User: The target is a bacterial BolA family transcriptional regulator.

Target sequence: MGVAGEERRARIEAKLRERLAATHVEVLDESHLHAGHAGAASGGGHFRATIVSGRFAGLTRVRAQQLVYEALADEMGGAIHALAMRTLTPEAWRESEGGAERAPTAASRSTPSASS

Starting nanobody: QVQLQESGGGLVQPGSSLRLSCAASGFTFDEYIMHWVRQAPGKGPEWVSSILVDGKVKNYATSVKGRFSISRDNPSKTLYLQMNSLRPEDSAVYYCAAQGAGVFNLDGPEYEYRGQGTQVTVSS

A model of the two together, with the target as the first chain:
Amino acid sequence: MGVAGEERRARIEAKLRERLAATHVEVLDESHLHAGHAGAASGGGHFRATIVSGRFAGLTRVRAQQLVYEALADEMGGAIHALAMRTLTPEAWRESEGGAERAPTAASRSTPSASS
Amino acid sequence: QVQLQESGGGLVQPGSSLRLSCAASGFTFDEYIMHWVRQAPGKGPEWVSSILVDGKVKNYATSVKGRFSISRDNPSKTLYLQMNSLRPEDSAVYYCAAQGAGVFNLDGPEYEYRGQGTQVTVSS
């Protein structure tokens, strides 16, 4: 990831933390994964974000996503050409033990077949 | 069942204005990011403008910024593009396109729904 790419990523992360009062923010610059001829020609970045904020409480997924787009409005279409996001409350984040993907434990999911 | 129907194109002189409309049906319009995309003969699709679900955030390609204005009316399920100060290089088929709100992507033909398009020709 180049210096300009890291500056862009860090700016987006800071805006999410500040404007959404987020308790956890993870921003990944995936532009290199989409840097085929079309992606390289665009000049804009492709990002994946996980955002944890109490401001999402009581909102539908679409309304929470709208808050994120409002927080990043000055970046959309310029520095951000693609954004995929997960929006979580702090409670949902704690229940997932901090991960987007969690393996179910065999004990807590007693019905999965034990397979080798 | 999903339909996006563009209208309002035509043949105009440079400097003219046109207003495009896109009538949507068959999906929950106010949960979708809407886009205008254009395609000139022999070229690939070019993103023109986007408007997010509540209409508050709008984005424009550099080539049209200051000349084009996107808007939406969620109750009537209609998307608009006001095109002012038209230039010959704006000539294209203009499509409206829909993308689910959880993914914003300007760089691909990965729109969930796309209309048939309306022709805009700017010629002196």

All structures and binding outcomes here are predicted rather than measured.

Is the variant with F to M at position 104 predicted to be a better binder than the starting design?

Reply: No, it is predicted to be worse, so the starting design remains the reference, the best design so far. In CDR3, F104 rests against target Y69, M76 and H81 and forms a backbone hydrogen bond with L83. Methionine loses the H81 contact, although binder V103 gains one with target A84. A flexible chain probably fills this site less well than a flat ring.

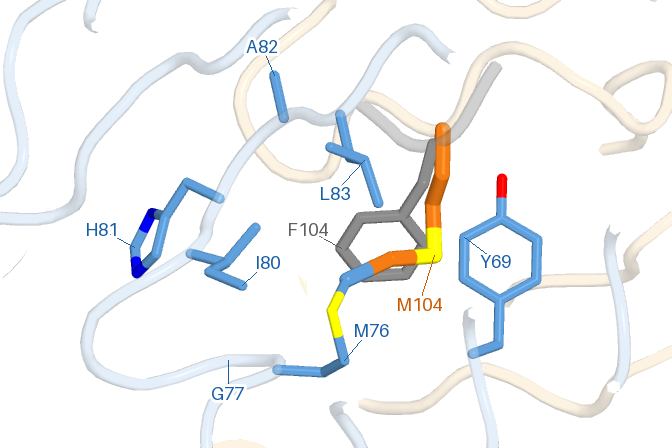
F to M at position 104, with the old side chain gray, the new one orange and target residues, including Y69, M76 and H81, blue. Dashes in these pictures mark polar contacts in a single prediction; a bond that most other predictions lack is treated as absent in the text.

User: Does F to N at position 104 weaken or strengthen the binder's grip?

Reply: It weakens the predicted grip greatly. The variant has no reliable placement on the target, so its contacts are unknown. Small, polar asparagine presumably cannot replace the ring's packing against target Y69, M76 and H81.

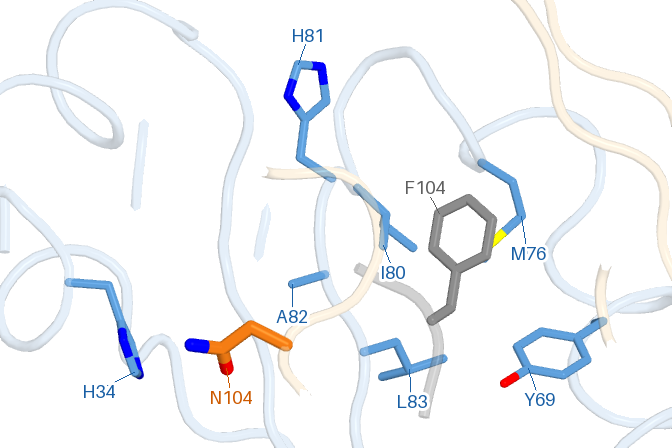
F to N at position 104, overlaid on the reference pose near target Y69, M76 and H81.

User: Assess whether V to M at position 103 is likely to gain or lose affinity.

Reply: Likely neither; predicted affinity holds, and the reference stays. V103 in CDR3 only grazes target Y69 and L83. Methionine also brushes A84, but its extra length finds no substantial packing.

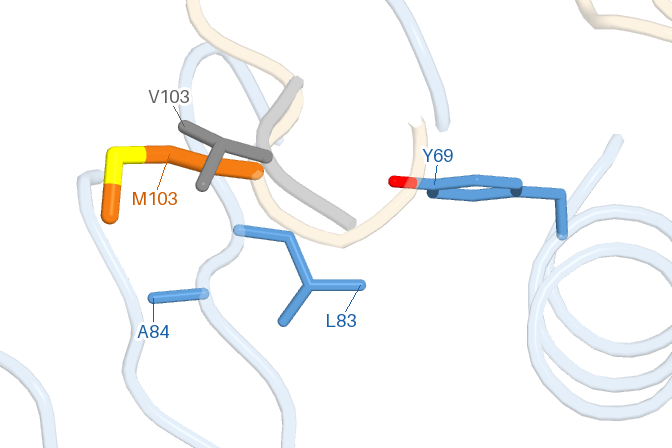
V to M at position 103, beside target Y69, L83 and A84.

User: Is D to E at position 54 predicted to give a better binder?

Reply: No, predicted worse. D54 in CDR2 touches and hydrogen-bonds to target Q66, close to the like-charged E70. The variant's binding geometry is uncertain, but the longer glutamate may fit Q66 poorly or carry its charge nearer E70.

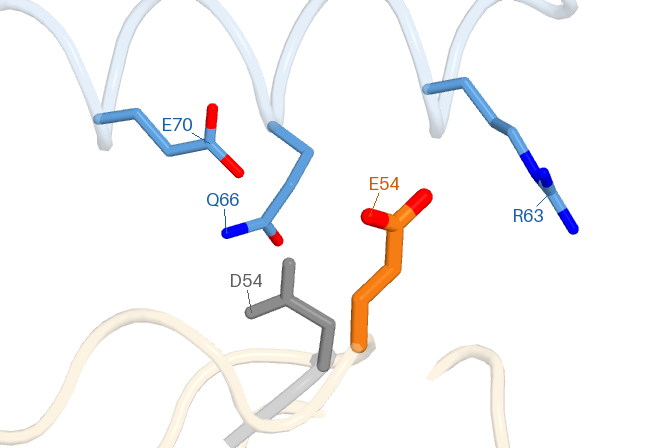
D to E at position 54, with target R63, Q66 and E70.

User: Does N to H at position 105 loosen or tighten the grip?

Reply: It loosens the modelled grip. N105 in CDR3 lies against target A82. The bulkier histidine ring may be hard to accommodate there, though the predicted complex is too uncertain to show it.

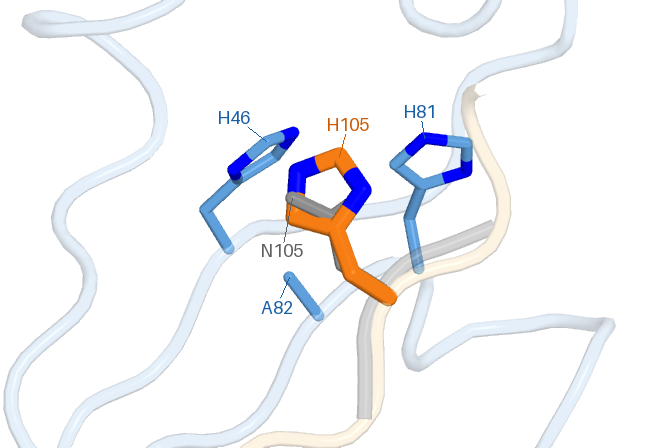
N to H at position 105, near target H46, H81 and A82.

User: Is E to F at position 31 likely to gain or lose affinity?

Reply: It is predicted to lose affinity. E31 in CDR1 contacts target V62. Phenylalanine might seem a natural partner for valine, but the variant cannot be placed with confidence, and the contacts do not explain the loss.

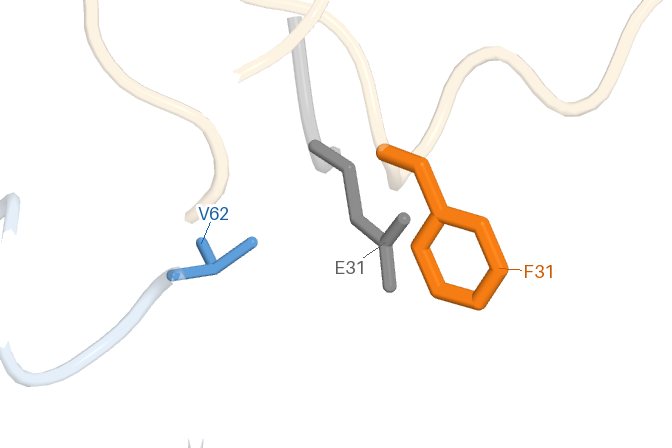
E to F at position 31, beside target V62.

User: Is the variant with A to D at position 101 predicted to bind better?

Reply: No, it is predicted to bind worse. A101 in CDR3 hydrogen-bonds through its backbone to target Y69. No dependable arrangement emerges for aspartate, whose added size and charge may be costly where the loop runs close to the target.

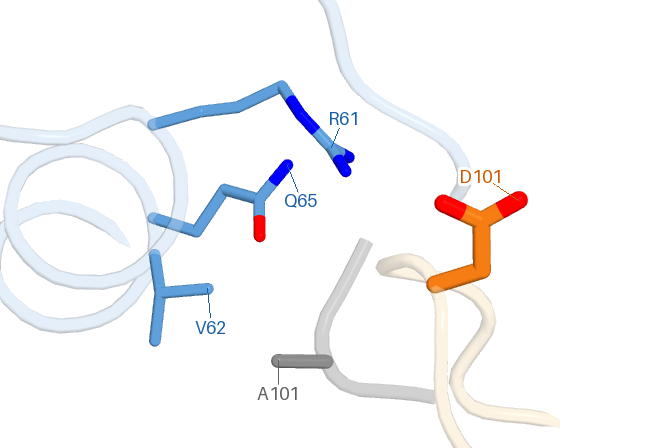
A to D at position 101, overlaid on the reference pose near target R61, V62 and Q65.

User: Does V to I at position 57 weaken or strengthen the grip?

Reply: It strengthens the predicted grip greatly, and this variant becomes the reference. V57 in CDR2 contacts target E70 and A73, whereas isoleucine settles against Y69. The extra carbon plausibly lets it join binder I33, L52 and F104 in a hydrophobic cluster around that target ring.

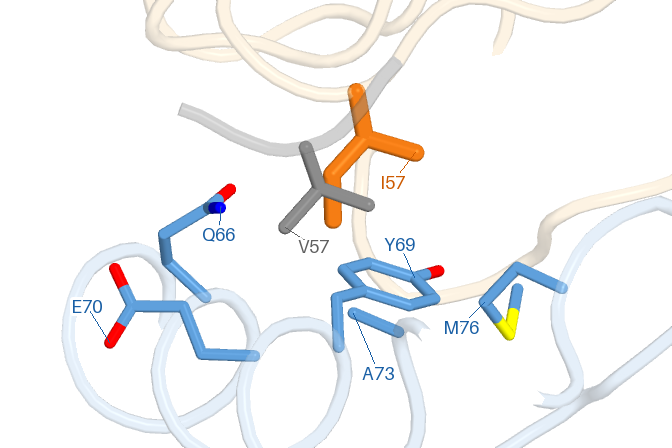
V to I at position 57, with target Y69, E70 and A73.

User: Assess whether L to S at position 52 is likely to raise or lower affinity.

Reply: It is expected to lower affinity sharply. L52 in CDR2 is part of the cluster on target Y69. The variant finds no convincing fit, and short, polar serine probably leaves a gap beside the ring.

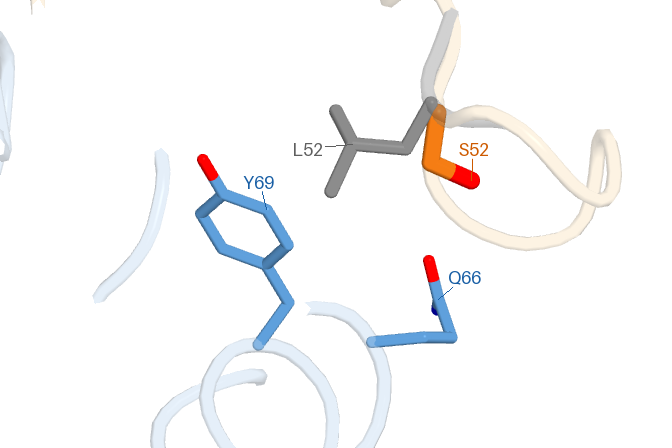
L to S at position 52, overlaid on the reference pose near target Q66 and Y69.

User: Is G to F at position 102 predicted to make a better binder?

Reply: No, predicted far worse. The backbone of G102 in CDR3 hydrogen-bonds to target Q65 and to the backbone of M85. Having no side chain may be what permits this close approach, although the phenylalanine model is too unreliable to establish a clash.

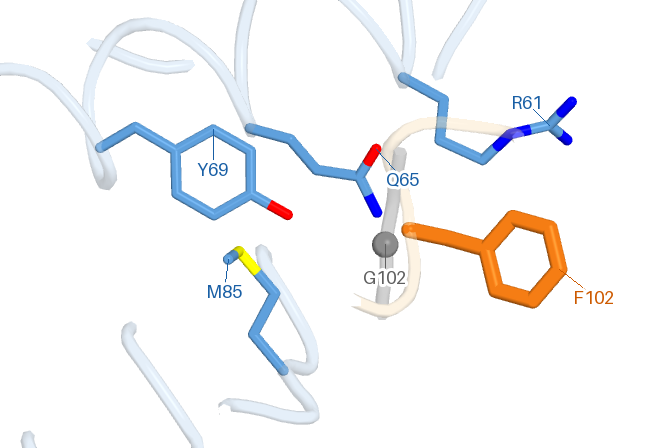
G to F at position 102, among target R61, Q65, Y69 and M85.

User: Does L to R at position 106 weaken or strengthen the hold on the target?

Reply: It strengthens the computed hold, so R106 joins I57 in the reference. Like leucine, this CDR3 arginine lies against target H81 and pairs with its backbone. It adds a hydrogen bond to the backbone of target G77, which suits a long hydrogen-bond donor. Meanwhile, binder F104 gains a backbone bond to target Y69, and binder N59 loses its bond to the backbone of target M76, so the benefit may reflect several adjustments.

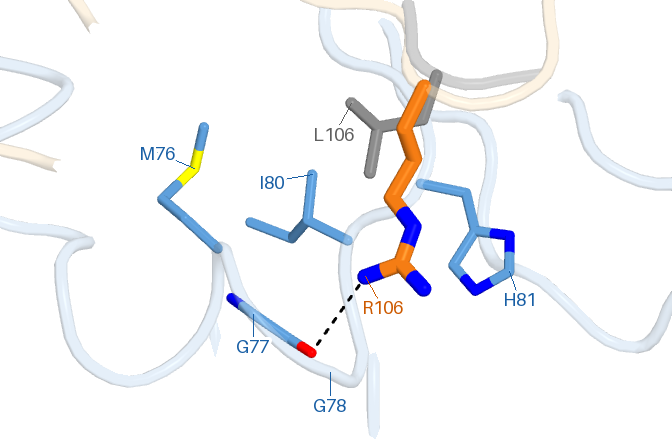
L to R at position 106, near target M76, G77 and H81.

User: Is D to N at position 107 likely to gain or lose affinity?

Reply: It is predicted to lose a great deal. D107 in CDR3 sits against target H46 and H81 and hydrogen-bonds to both. Asparagine gives these up and merely skims target A38. As the two side chains are similar in size, the histidines appear to need the charged carboxylate as an acceptor.

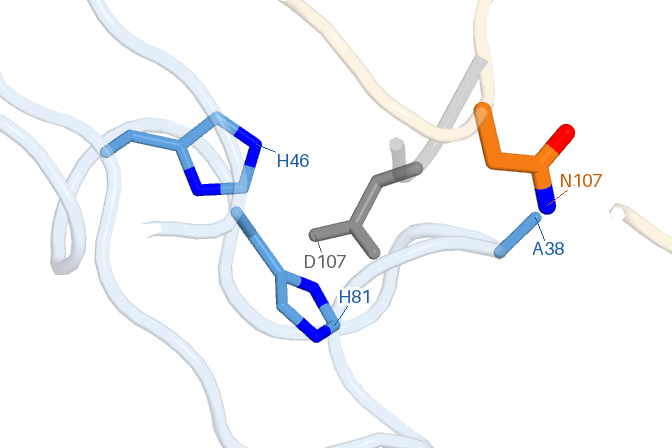
D to N at position 107, with target A38, H46 and H81.

User: Is the variant with I to L at position 33 predicted to be the better binder?

Reply: No, predicted worse. Either residue at this CDR1 position contacts target Y69, so the contacts alone do not explain the difference. Isoleucine's branching may simply match the ring better.

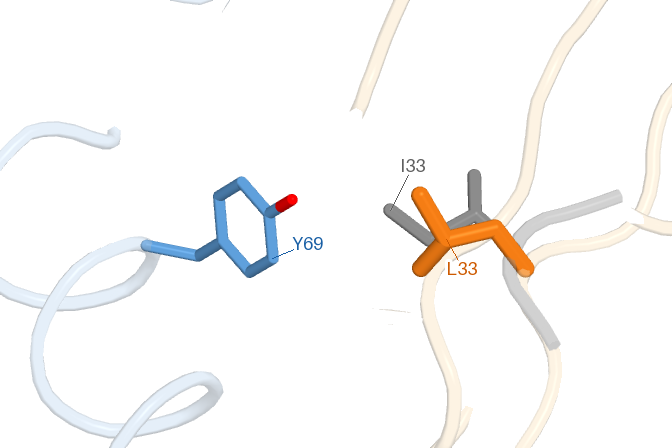
I to L at position 33, beside target Y69.

User: Does F to A at position 104 loosen or tighten the grip?

Reply: It loosens the predicted grip severely, leaving no trustworthy model of the complex. A methyl group is unlikely to span target Y69, M76 and H81 as the ring does. That fits the milder loss with methionine, which retains some hydrophobic bulk.

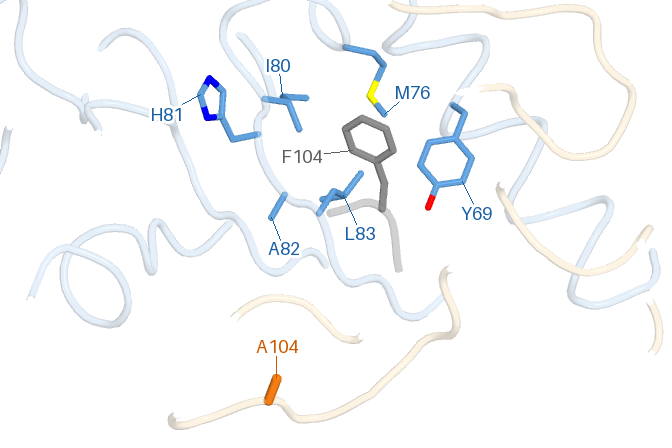
F to A at position 104, overlaid on the reference pose near target Y69, M76 and H81.

User: Assess whether F to Y at position 104 is likely to gain or lose affinity.

Reply: It is predicted to gain affinity, and Y104 enters the reference. Tyrosine preserves the ring's contacts with target Y69, M76 and H81 and the backbone bonds to Y69 and L83. Binder N59 also gains a hydrogen bond to the backbone of target G77. The added hydroxyl shows no bond of its own to the target, so its benefit may be indirect.

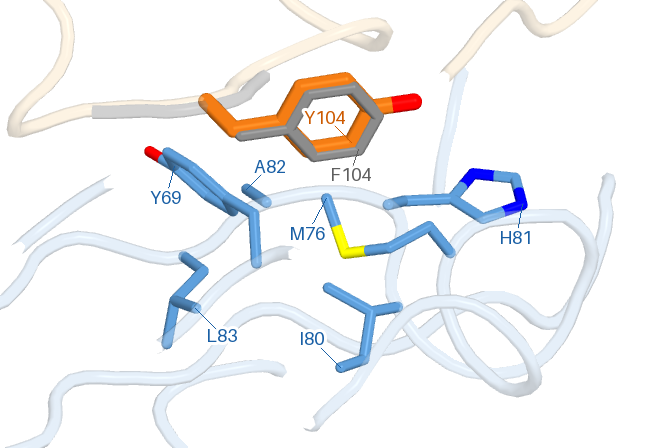
F to Y at position 104, among target Y69, M76, H81 and L83.

User: Is D to N at position 54 predicted to improve binding?

Reply: No, predicted comparable, so the reference keeps D54. Asparagine removes the like charge near target E70 but trades the hydrogen bond to Q66 for simple contact. The two effects may cancel.

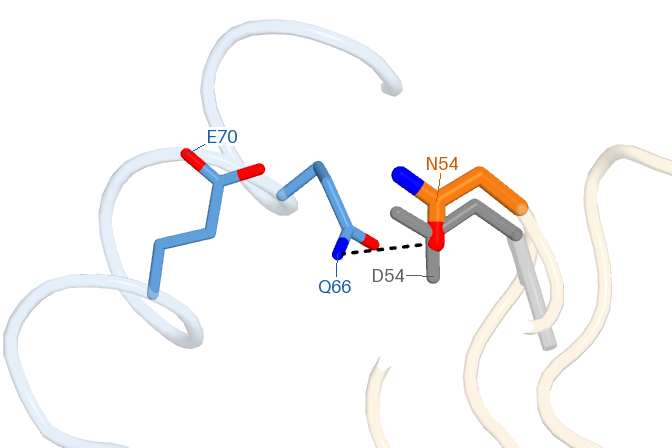
D to N at position 54, with target Q66 and E70.

User: Does V to P at position 53 weaken or strengthen the grip?

Reply: Neither; the predicted grip is essentially unchanged, and V53 stays. In the reference, this CDR2 valine only lightly touches target V62 and Q66. Proline sits more snugly against both, with no evident benefit.

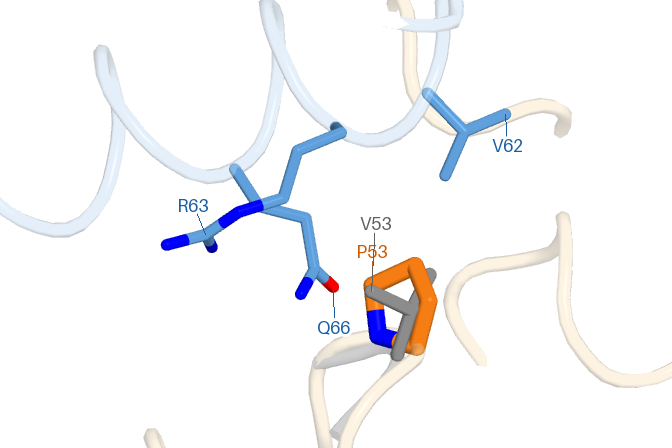
V to P at position 53, near target V62, R63 and Q66.

User: Which design comes out best, and what does this target want from a binder?

Reply: The best carries V to I at position 57, L to R at position 106 and F to Y at position 104. It is predicted to bind far better than the starting design, with a confidently modelled interface.

Its sequence: QVQLQESGGGLVQPGSSLRLSCAASGFTFDEYIMHWVRQAPGKGPEWVSSILVDGKIKNYATSVKGRFSISRDNPSKTLYLQMNSLRPEDSAVYYCAAQGAGVYNRDGPEYEYRGQGTQVTVSS

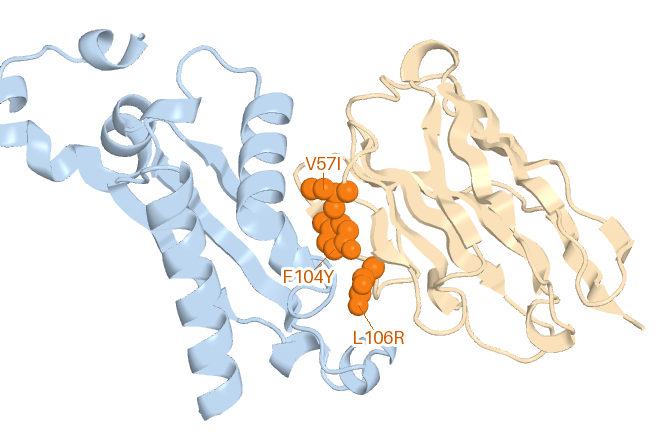
The whole final complex, with the target pale blue, the binder pale orange and the side chains that differ from the start as orange spheres.

The predictions favor a hydrophobic cluster around target Y69, built from binder I33, L52, I57 and an aromatic ring at 104, preferably tyrosine. Shape appears to matter as well as hydrophobicity, since isoleucine does better than leucine at 33 and much better than valine at 57.

They also favor a CDR3 whose backbone pairs with target M85, L83 and H81 through binder positions 102, 104 and 106. That loop does best with small residues at 101 and 102, asparagine at 105, arginine at 106 and aspartate at 107 facing target H46 and H81. The arginine's side-chain hydrogen bond goes to target H81 rather than G77 in the final model, so its exact partner is less certain.

The binder tolerates proline at 53, asparagine at 54 and methionine at 103 without predicted gain, while phenylalanine at 31, glutamate at 54, aspartate at 101 and histidine at 105 are disfavored. Above all, the predictions advise against small replacements for the ring at 104, serine at 52, a bulky residue at 102 and loss of the carboxylate at 107.